# Substitutions in a nanobody directed against a DUF1980 domain-containing protein

The target is a DUF1980 domain-containing protein from Oscillospiraceae.

Target sequence, possibly a single domain: MRKTAILAAGLLLLTGCGETQDQEVHYIKTSVMYNTLTDMYQNPDDYLGKIYHMTGTLYPSTDQNGQTFYSVYVEGADGHGIGLELDYSSFEGLADYDTITVEGKLEKETGNVNGTHSEYLILRVSSLEKRESK

Starting nanobody, numbered sequentially along the chain: QVQLVESGGGLVQAGGSLRLSCAASGITISSYNMGWYRQAPGKERELVAGIYSTDGSTYYADSVKGRFTISRDNAKNTVYLQMNSLKPEDTAVYYCAAERRRLGLSIYWGQGTQVTVSS

Predicted starting complex, target first:
């Protein structure tokens, strides 16, 4: 009885010139953004570490101290909304509820989540553009 | 299914008072940050008052401090906005909202109730 050993292709190989595919930009159409963000919160491991491009509303959440945190936000078919918090260097020149296009990497961060230190999702924004209404 | 139903709006003279109510179903209001927002014609929606699930603390926009009071009755699952010393600039559609941040930002909105303050 003879078992053929598969030979490893030496160590050589080489050439890892194609490893940039994990940095592909994933475009989320506005028509599916609500459902996509819903799934993202339910199954974060399928989305983490990837770069997303999406268009939504700049939504301000104001805490009890008057501090504002910004999200990209979309309403679902029933008029209720969902958002993803943005980590970006400056929102100067933007108004609350502006239509914005963001591109960034989905990551986890630890912080205050409803009174408890826990993990939450955040978009590390590399590009933000205001969309003009007129 | 979640519903927020506002009531208590109407026409009132300047200096008068109104009390808005927001009856909630499908959520427990003590688990949400509850807020009253308003939107006047040609303006963006703005947070007027909030009551926070973590500690029951409150927030007020500078334009309404000392005149408006947010409160909640957890047993009735209802949030209130007492509006005193009303001014014409308080004229807007007032919306109740329920928000959670970082648990998936999710926001439920009421349909709104009109408040009109005549001079």
């Amino acid at each position: 009885m003879r078992k053929t050993a598969i030979l490893a292709a030496g160590l050589l190989l080489l050439t890892g010139c194609g490893e940039t595919q994990d940095q592909e930009v994933h475009y989320i159409k506005t028509s599916v953004m609500y459902n996509t963000l819903t799934d993202m919160y339910q199954n974060p491991d399928d989305y983490l570490g990837k770069i997303y491009h999406m268009t939504g509303t700049l939504y301000p959440s104001t805490d009890q101290n008057g501090q504002t945190f910004y999200s990209v936000y979309v309403e679902g078919a029933d008029g209720h909304g969902i958002g993803l918090e943005l980590d970006y260097s400056s929102f100067e020149g933007l108004a609350d509820y502006d239509t914005i296009t963001v591109e960034g990497k989905l990551e986890k961060e630890t912080g205050n989540v409803n009174g408890t230190h826990s993990e939450y999702l955040i978009l590390r924004v590399s590009s933000l553009e205001k969309r003009e209404s007129k | 299914q979640v519903q927020l139903v506002e009531s208590g709006g109407g026409l009132v003279q300047a200096g008068g008072s109104l009390r808005l109510s927001c009856a909630a179903s499908g959520i427990t209001i003590s688990s949400y940050n509850m807020g009253w927002y308003r939107q006047a014609p040609g303006k963006e929606r703005e947070l007027v008052a909030g009551i926070y699930s973590t500690d029951g603390s409150t927030y007020y926009a500078d334009s309404v401090k000392g005149r408006f009071t947010i409160s909640r009755d957890n047993a009735k699952n209802t949030v209130y906005l007492q509006m005193n010393s009303l001014k014409p600039e308080d004229t807007a559609v007032y919306y109740c909202a329920a928000e959670r941040r970082r648990l998936g930002l999710s926001i439920y909105w009421g349909q709104g109730t009109q408040v009109t303050v005549s001079s």

All structures and binding effects described here come from computation rather than experiment.

## p.Ser57Gln

The CDR2 substitution p.Ser57Gln is predicted to be tolerated, performing about as well as the starting design. Serine only grazes target Gln64, whereas the longer glutamine rests against it. This added contact with a polar loop residue brings no evident benefit, and the starting design remains the running best.

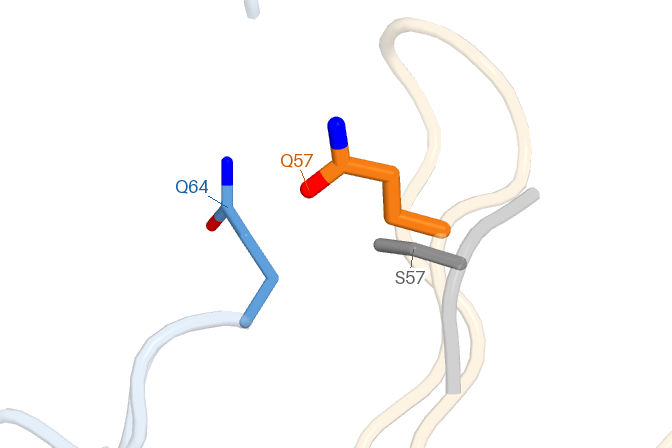
The p.Ser57Gln site beside target Gln64, with the old side chain in gray, the new one in orange and the target in blue. In every panel, a dashed line is a polar contact in that particular model; the text counts only contacts that most of the models share.

## p.Ile107Trp

In CDR3, p.Ile107Trp is predicted to impair binding severely. Isoleucine lies against target Tyr59 and Tyr73 and forms a backbone hydrogen bond with target Gly81. Tryptophan keeps these interactions and adds packing against target Gly81 and Ile82, but the nanobody shifts. Although some contacts form elsewhere, binder Ser53 and Glu99 lose their hydrogen bonds to target Asn114 and Tyr59, respectively. The indole probably fits only by displacing the wider interface, and the mutant is discarded.

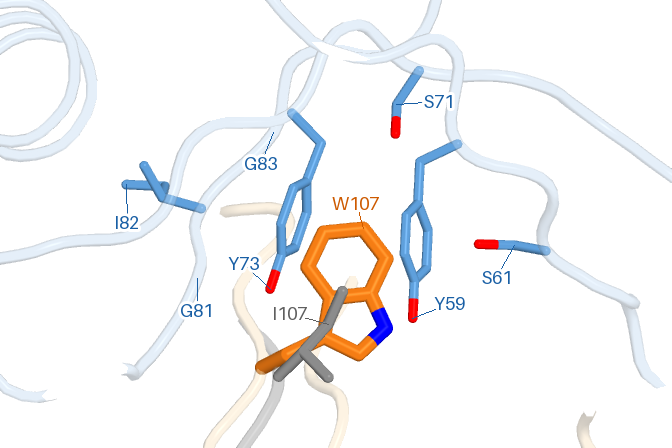
The p.Ile107Trp site with target Tyr59, Tyr73, Gly81 and Ile82.

## p.Ser31Gly + p.Glu99Leu

The pair p.Ser31Gly + p.Glu99Leu is predicted to be highly damaging and is not retained. Position 31 in CDR1 merely brushes target Asn114 with either residue. In CDR3, Glu99 hydrogen-bonds to target Tyr59 and Ser61, while leucine makes no lasting contact, and binder Tyr37 also loses its bond to target Tyr59. Removing a carboxylate suited to two hydroxyl groups is the likelier cause, although the substitutions are not tested separately.

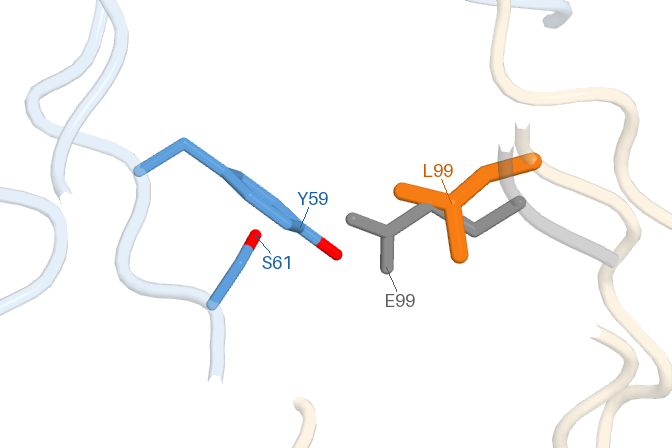
The p.Glu99Leu site with target Tyr59 and Ser61.

## p.Arg102Pro

Predicted binding is greatly impaired by p.Arg102Pro in CDR3. Arginine forms a salt bridge with target Glu85, hydrogen-bonds to target Tyr120 and the Asn112 backbone, and lies against Val113. Proline makes only glancing contact with target Glu119 and Tyr120. The pose moves, and binder Leu103 parts from target Val113. Proline may constrain the loop unfavorably here while replacing none of the lost interactions. The starting design stands.

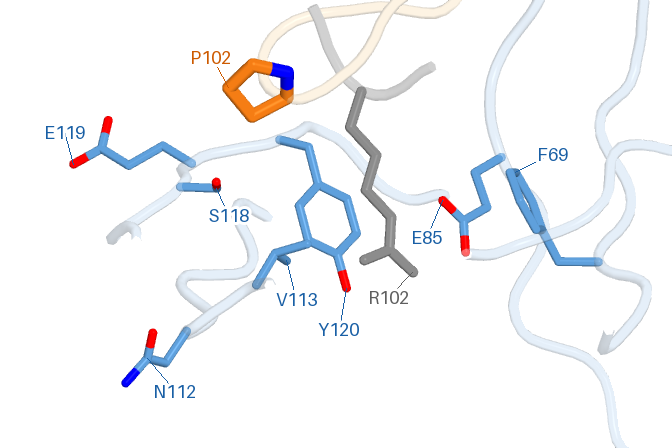
The p.Arg102Pro site with target Glu85, Asn112, Val113 and Tyr120.

## p.Arg102Val + p.Leu103Pro

The CDR3 mutant p.Arg102Val + p.Leu103Pro is predicted to improve binding and becomes the running best. Valine gives up the polar interactions of arginine and settles against target Val113 and Ser118. At position 103, leucine's contact with target Val113 gives way to proline packing against target Tyr41, with a backbone hydrogen bond to target Leu121. Binder Ser106 gains a bond to target His80, although some CDR2 contacts disappear. The pair may stabilize a different loop conformation, but neither substitution can be credited alone.

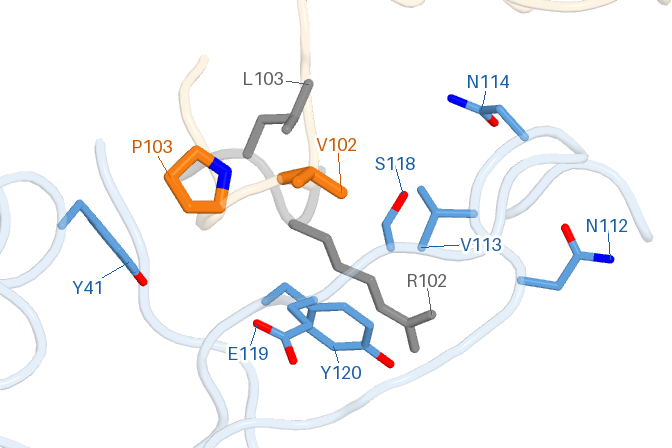
The p.Arg102Val + p.Leu103Pro sites with target Tyr41, Val113, Ser118 and Tyr120.

## p.Tyr59Ala + p.Ile107Ser

Relative to this running best, p.Tyr59Ala + p.Ile107Ser is predicted to be severely damaging and is dropped. Beforehand, the binder's Tyr59 in CDR2 contacts target Thr62, and Ile107 meets the target's Tyr59 and Tyr73. The mutant cannot be placed reliably on the target, so its contacts are unknown. Both substitutions remove nonpolar surface, which plausibly weakens two separate patches at once.

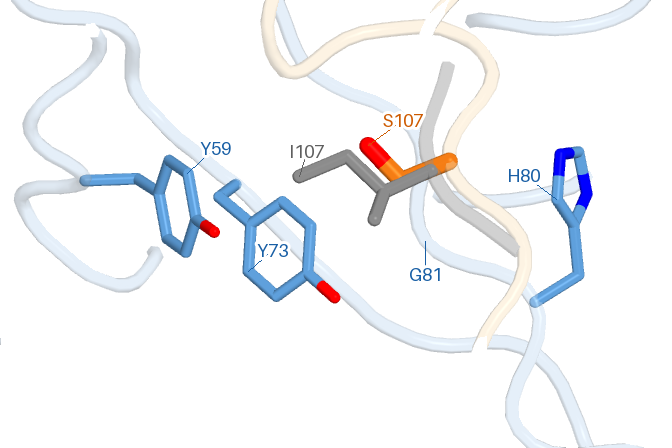
The p.Ile107Ser substitution, overlaid on the earlier pose, with target Tyr59, Tyr73, His80 and Gly81.

## p.Ile107Val

The substitution p.Ile107Val is predicted to be advantageous and is carried forward. Valine is one carbon smaller but still branched and hydrophobic, and it preserves both the packing against target Tyr59 and Tyr73 and the backbone bond to Gly81. Elsewhere, binder Tyr52 regains packing with target Thr62, while binder Ser53 and Arg101 gain hydrogen bonds to target Asn114 and Tyr120. The smaller side chain may let the rest of the nanobody sit more closely.

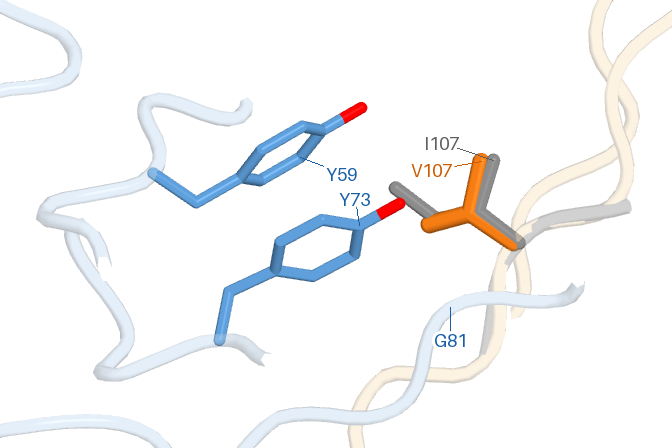
The p.Ile107Val site with target Tyr59, Tyr73 and Gly81.

## p.Pro103Met + p.Leu105Asn

Together, p.Pro103Met + p.Leu105Asn in CDR3 are predicted to impair binding sharply. In the running best, Pro103 contacts target Tyr41 and Leu121, and Leu105 lies against target Tyr59 and Gly83. No dependable bound arrangement emerges for the mutant. Greater loop flexibility, a polar amide in place of a hydrophobic contact, or both could be responsible. Neither substitution is kept.

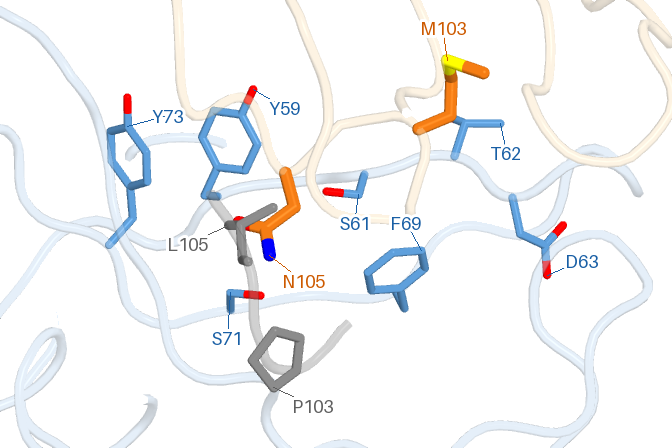
The p.Pro103Met + p.Leu105Asn substitutions, overlaid on the earlier pose, with target Tyr59, Ser61, Phe69 and Tyr73.

## p.Glu99Tyr + p.Val107Ile

The mutant p.Glu99Tyr + p.Val107Ile is predicted to be strongly damaging and is set aside. In the running best, Glu99 hydrogen-bonds to target Ser61 and Val107 contacts target Tyr59 and Tyr73, but the mutant's placement is uncertain. Since earlier designs accommodate Ile107, suspicion falls mainly on the bulky ring replacing the carboxylate, though this pairing does not isolate it.

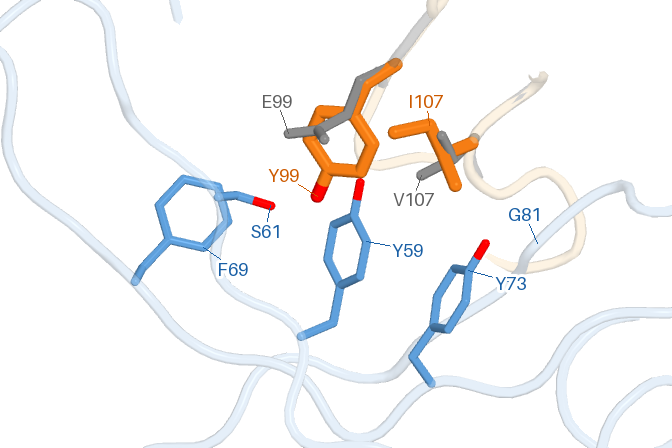
The p.Glu99Tyr + p.Val107Ile substitutions, overlaid on the earlier pose, with target Tyr59, Ser61 and Tyr73.

## p.Tyr59Trp + p.Ser106Glu

The combination p.Tyr59Trp + p.Ser106Glu is predicted to leave binding essentially unchanged. In CDR2, tryptophan keeps tyrosine's contact with target Thr62 and extends to Gly66. In CDR3, glutamate loses serine's hydrogen bond to target His80 and only skims Gly81. The effects may cancel, or both may be small, and the running best is retained.

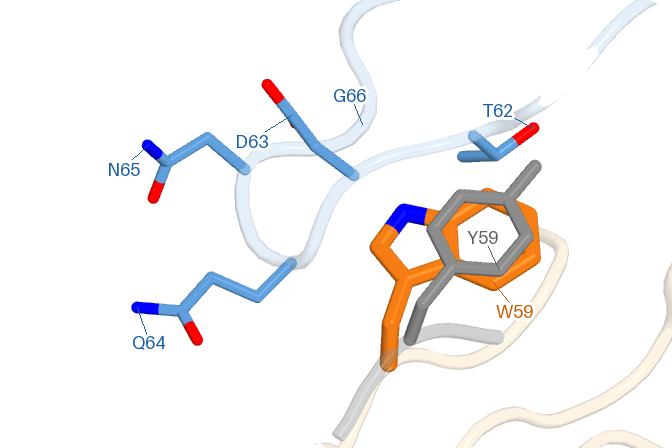
The binder's p.Tyr59Trp site with target residues Thr62 through Gly66.

## p.Ser57Asp

In CDR2, p.Ser57Asp is predicted to be tolerated without benefit, so it is not adopted. Serine's faint contact with target Gln64 disappears, and aspartate finds no stable partner. Taken with the glutamine mutant, this suggests that position 57 is peripheral to the interface.

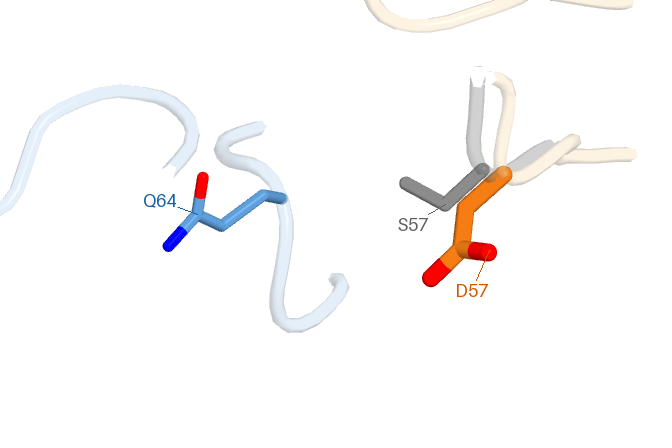
The p.Ser57Asp site with target Gln64.

## p.Leu105Phe

The substitution p.Leu105Phe is predicted to impair binding, and leucine stays. Phenylalanine preserves leucine's contacts with target Tyr59 and Gly83, including the backbone bond to the latter, and also reaches target Ser61, Phe69, Ser71 and Tyr73. However, binder Pro103 separates from target Tyr41, and binder Ser106 loses its bond to target His80. The ring seems to gain local contact at the expense of its CDR3 neighbors.

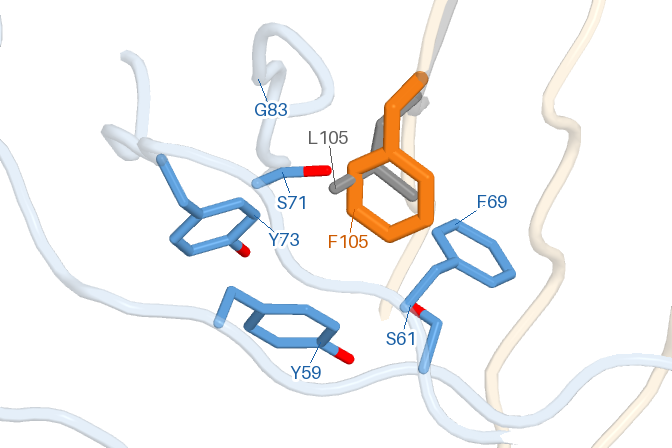
The p.Leu105Phe site with target Tyr59, Ser61, Phe69, Ser71, Tyr73 and Gly83.

## p.Leu105Ala

At the same position, p.Leu105Ala is predicted to be very damaging and is rejected. The complex can no longer be modelled with confidence. A methyl group is probably too short to replace leucine against target Tyr59 and Gly83, and without that support the backbone pairing may also be less secure.

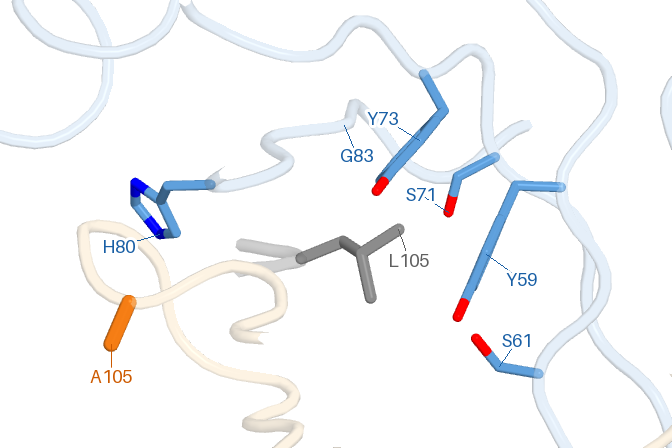
The p.Leu105Ala substitution, overlaid on the earlier pose, with target Tyr59, Tyr73 and Gly83.

## p.Tyr108Thr

Near the end of CDR3, p.Tyr108Thr is predicted to impair binding greatly. Tyrosine rests against target His80, whereas the short threonine holds no persistent contact. More distant hydrogen bonds also vanish, between framework Arg45 and target Tyr97 and between binder Tyr52 and the backbone of target Thr62 and Asp63. The aromatic contact may therefore help orient the whole nanobody. Tyr108 is retained.

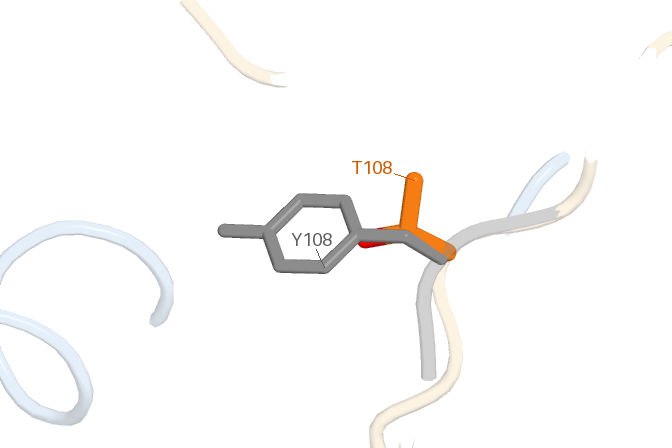
The p.Tyr108Thr site, with the earlier binder overlaid on the new pose.

## p.Leu105Tyr

The mutant p.Leu105Tyr is predicted to be damaging and does not replace the running best. Tyrosine keeps leucine's contacts, adds packing with target Ser61, Phe69 and Tyr73, and hydrogen-bonds to Ser61. Yet binder Ser106 loses its bond to target His80, and binder Val107 and Trp109 lose contact with target Tyr59. As with phenylalanine, an aromatic ring appears to crowd the adjoining residues.

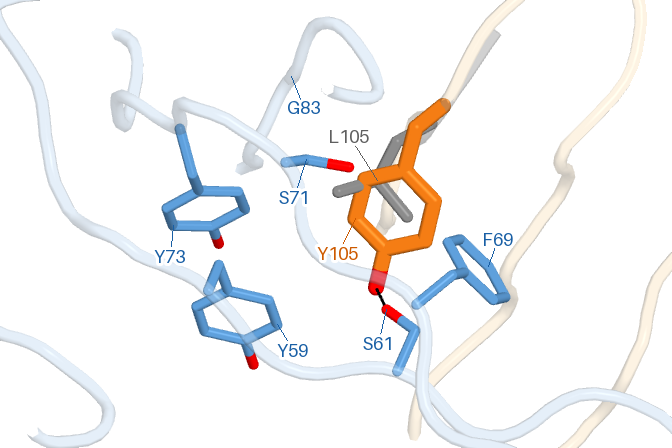
The p.Leu105Tyr site with target Tyr59, Ser61, Phe69, Tyr73 and Gly83.

## p.Thr54Asn

In CDR2, p.Thr54Asn is predicted to improve binding and joins the running best. Both threonine and asparagine lie against target Asn114 and hydrogen-bond to its backbone, and the only added contact is between framework Leu47 and target Thr62. The amide may suit this target loop's geometry better, but the contacts do not clearly explain the gain.

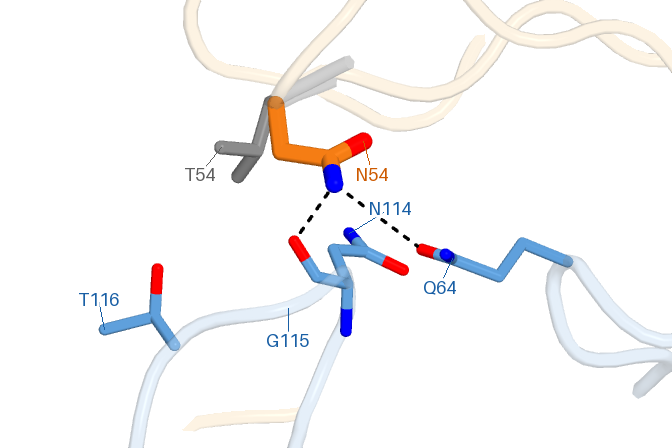
The p.Thr54Asn site with target Gln64, Asn114, Gly115 and Thr116.

## p.Val107Ile

On its own, p.Val107Ile is predicted to impair binding, so valine remains. Contacts with target Tyr59, Tyr73 and Gly81 persist, but binder Glu99 and Arg101 lose their hydrogen bonds to target Tyr59 and Tyr120. This mirrors the earlier exchange in the opposite direction and suggests that one extra carbon here affects how the rest of CDR3 sits.

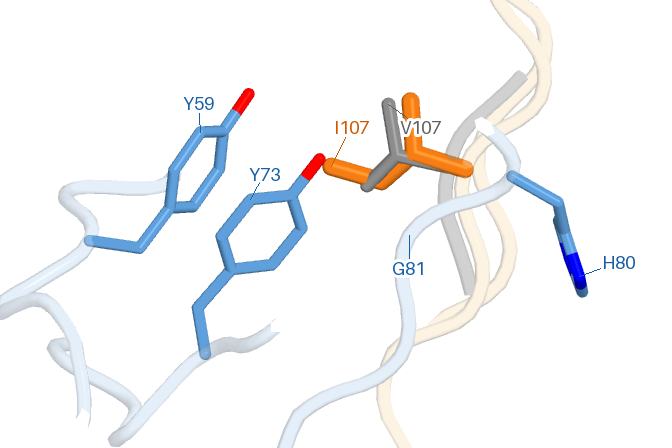
The p.Val107Ile site with target Tyr59, Tyr73, His80 and Gly81.

## p.Tyr52Lys

The CDR2 substitution p.Tyr52Lys is predicted to be damaging and is not kept. Tyrosine lies along target Thr62, Asp63 and Gln64 and hydrogen-bonds to the backbone of the first two. Lysine scarcely reaches target Thr62 and Asp63 and forms no salt bridge, while framework contacts with target Tyr97 are also lost. A flexible, charged chain apparently cannot replace the broad ring and its hydroxyl group.

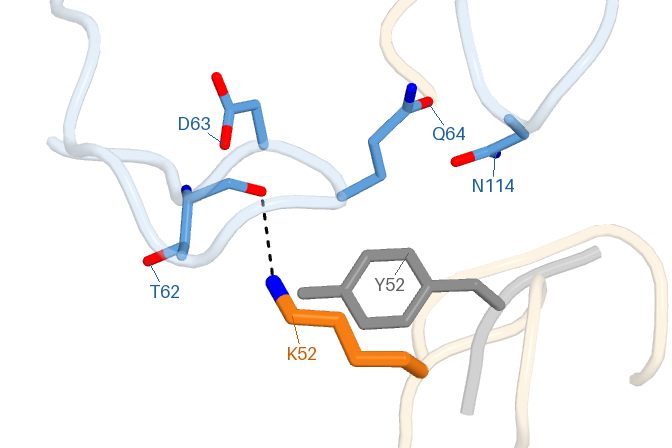
The p.Tyr52Lys site with target Thr62, Asp63, Gln64 and Asn114.

## The final design: p.Thr54Asn + p.Arg102Val + p.Leu103Pro + p.Ile107Val

The best design overall carries these four substitutions. It is predicted to bind far better than the starting nanobody, and its interface is modelled with confidence.

Final sequence: QVQLVESGGGLVQAGGSLRLSCAASGITISSYNMGWYRQAPGKERELVAGIYSNDGSTYYADSVKGRFTISRDNAKNTVYLQMNSLKPEDTAVYYCAAERRVPGLSVYWGQGTQVTVSS

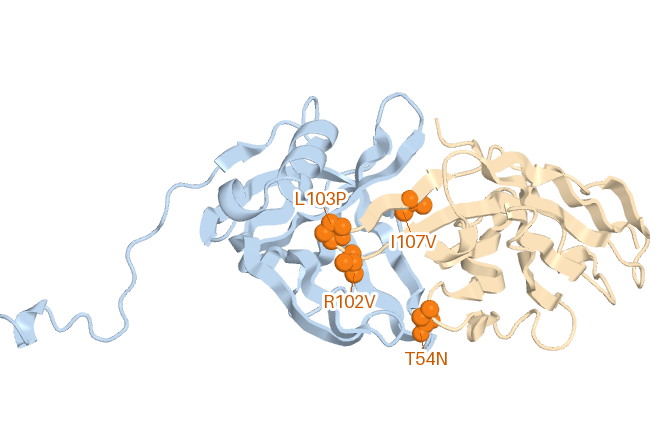
The final complex, with the target in pale blue, the binder in pale orange and the substituted side chains as orange spheres.

The predictions favor an interface centered on CDR3, whose backbone at positions 103, 105 and 107 pairs with target Leu121, Gly83 and Gly81. Hydrophobic side chains of closely matched size are preferred around target Tyr59 and Tyr73, namely leucine at 105 and valine at 107. Binder Val102 and Pro103 are favored as a pair, and Tyr108 supplies a ring against target His80. Polar support comes from binder Glu99, which bonds to target Tyr59 and Ser61, and from binder Arg101, never varied, which forms a salt bridge with target Glu85.

In CDR2, the predictions favor Tyr52 along target Thr62 to Gln64 and Asn54 beside target Asn114. Binder position 59 appears to accept tyrosine or tryptophan, and position 57 tolerates the polar residues tried. The models argue against aromatic residues or alanine at 105, side chains larger than valine at 107, proline alone at 102, and loss of the ring at 52 or 108. With less certainty, because the evidence comes from paired substitutions, they also discourage replacing Glu99 or placing small polar residues at 105 or 107. Extra contacts at one position are not expected to help if they unsettle the surrounding interface.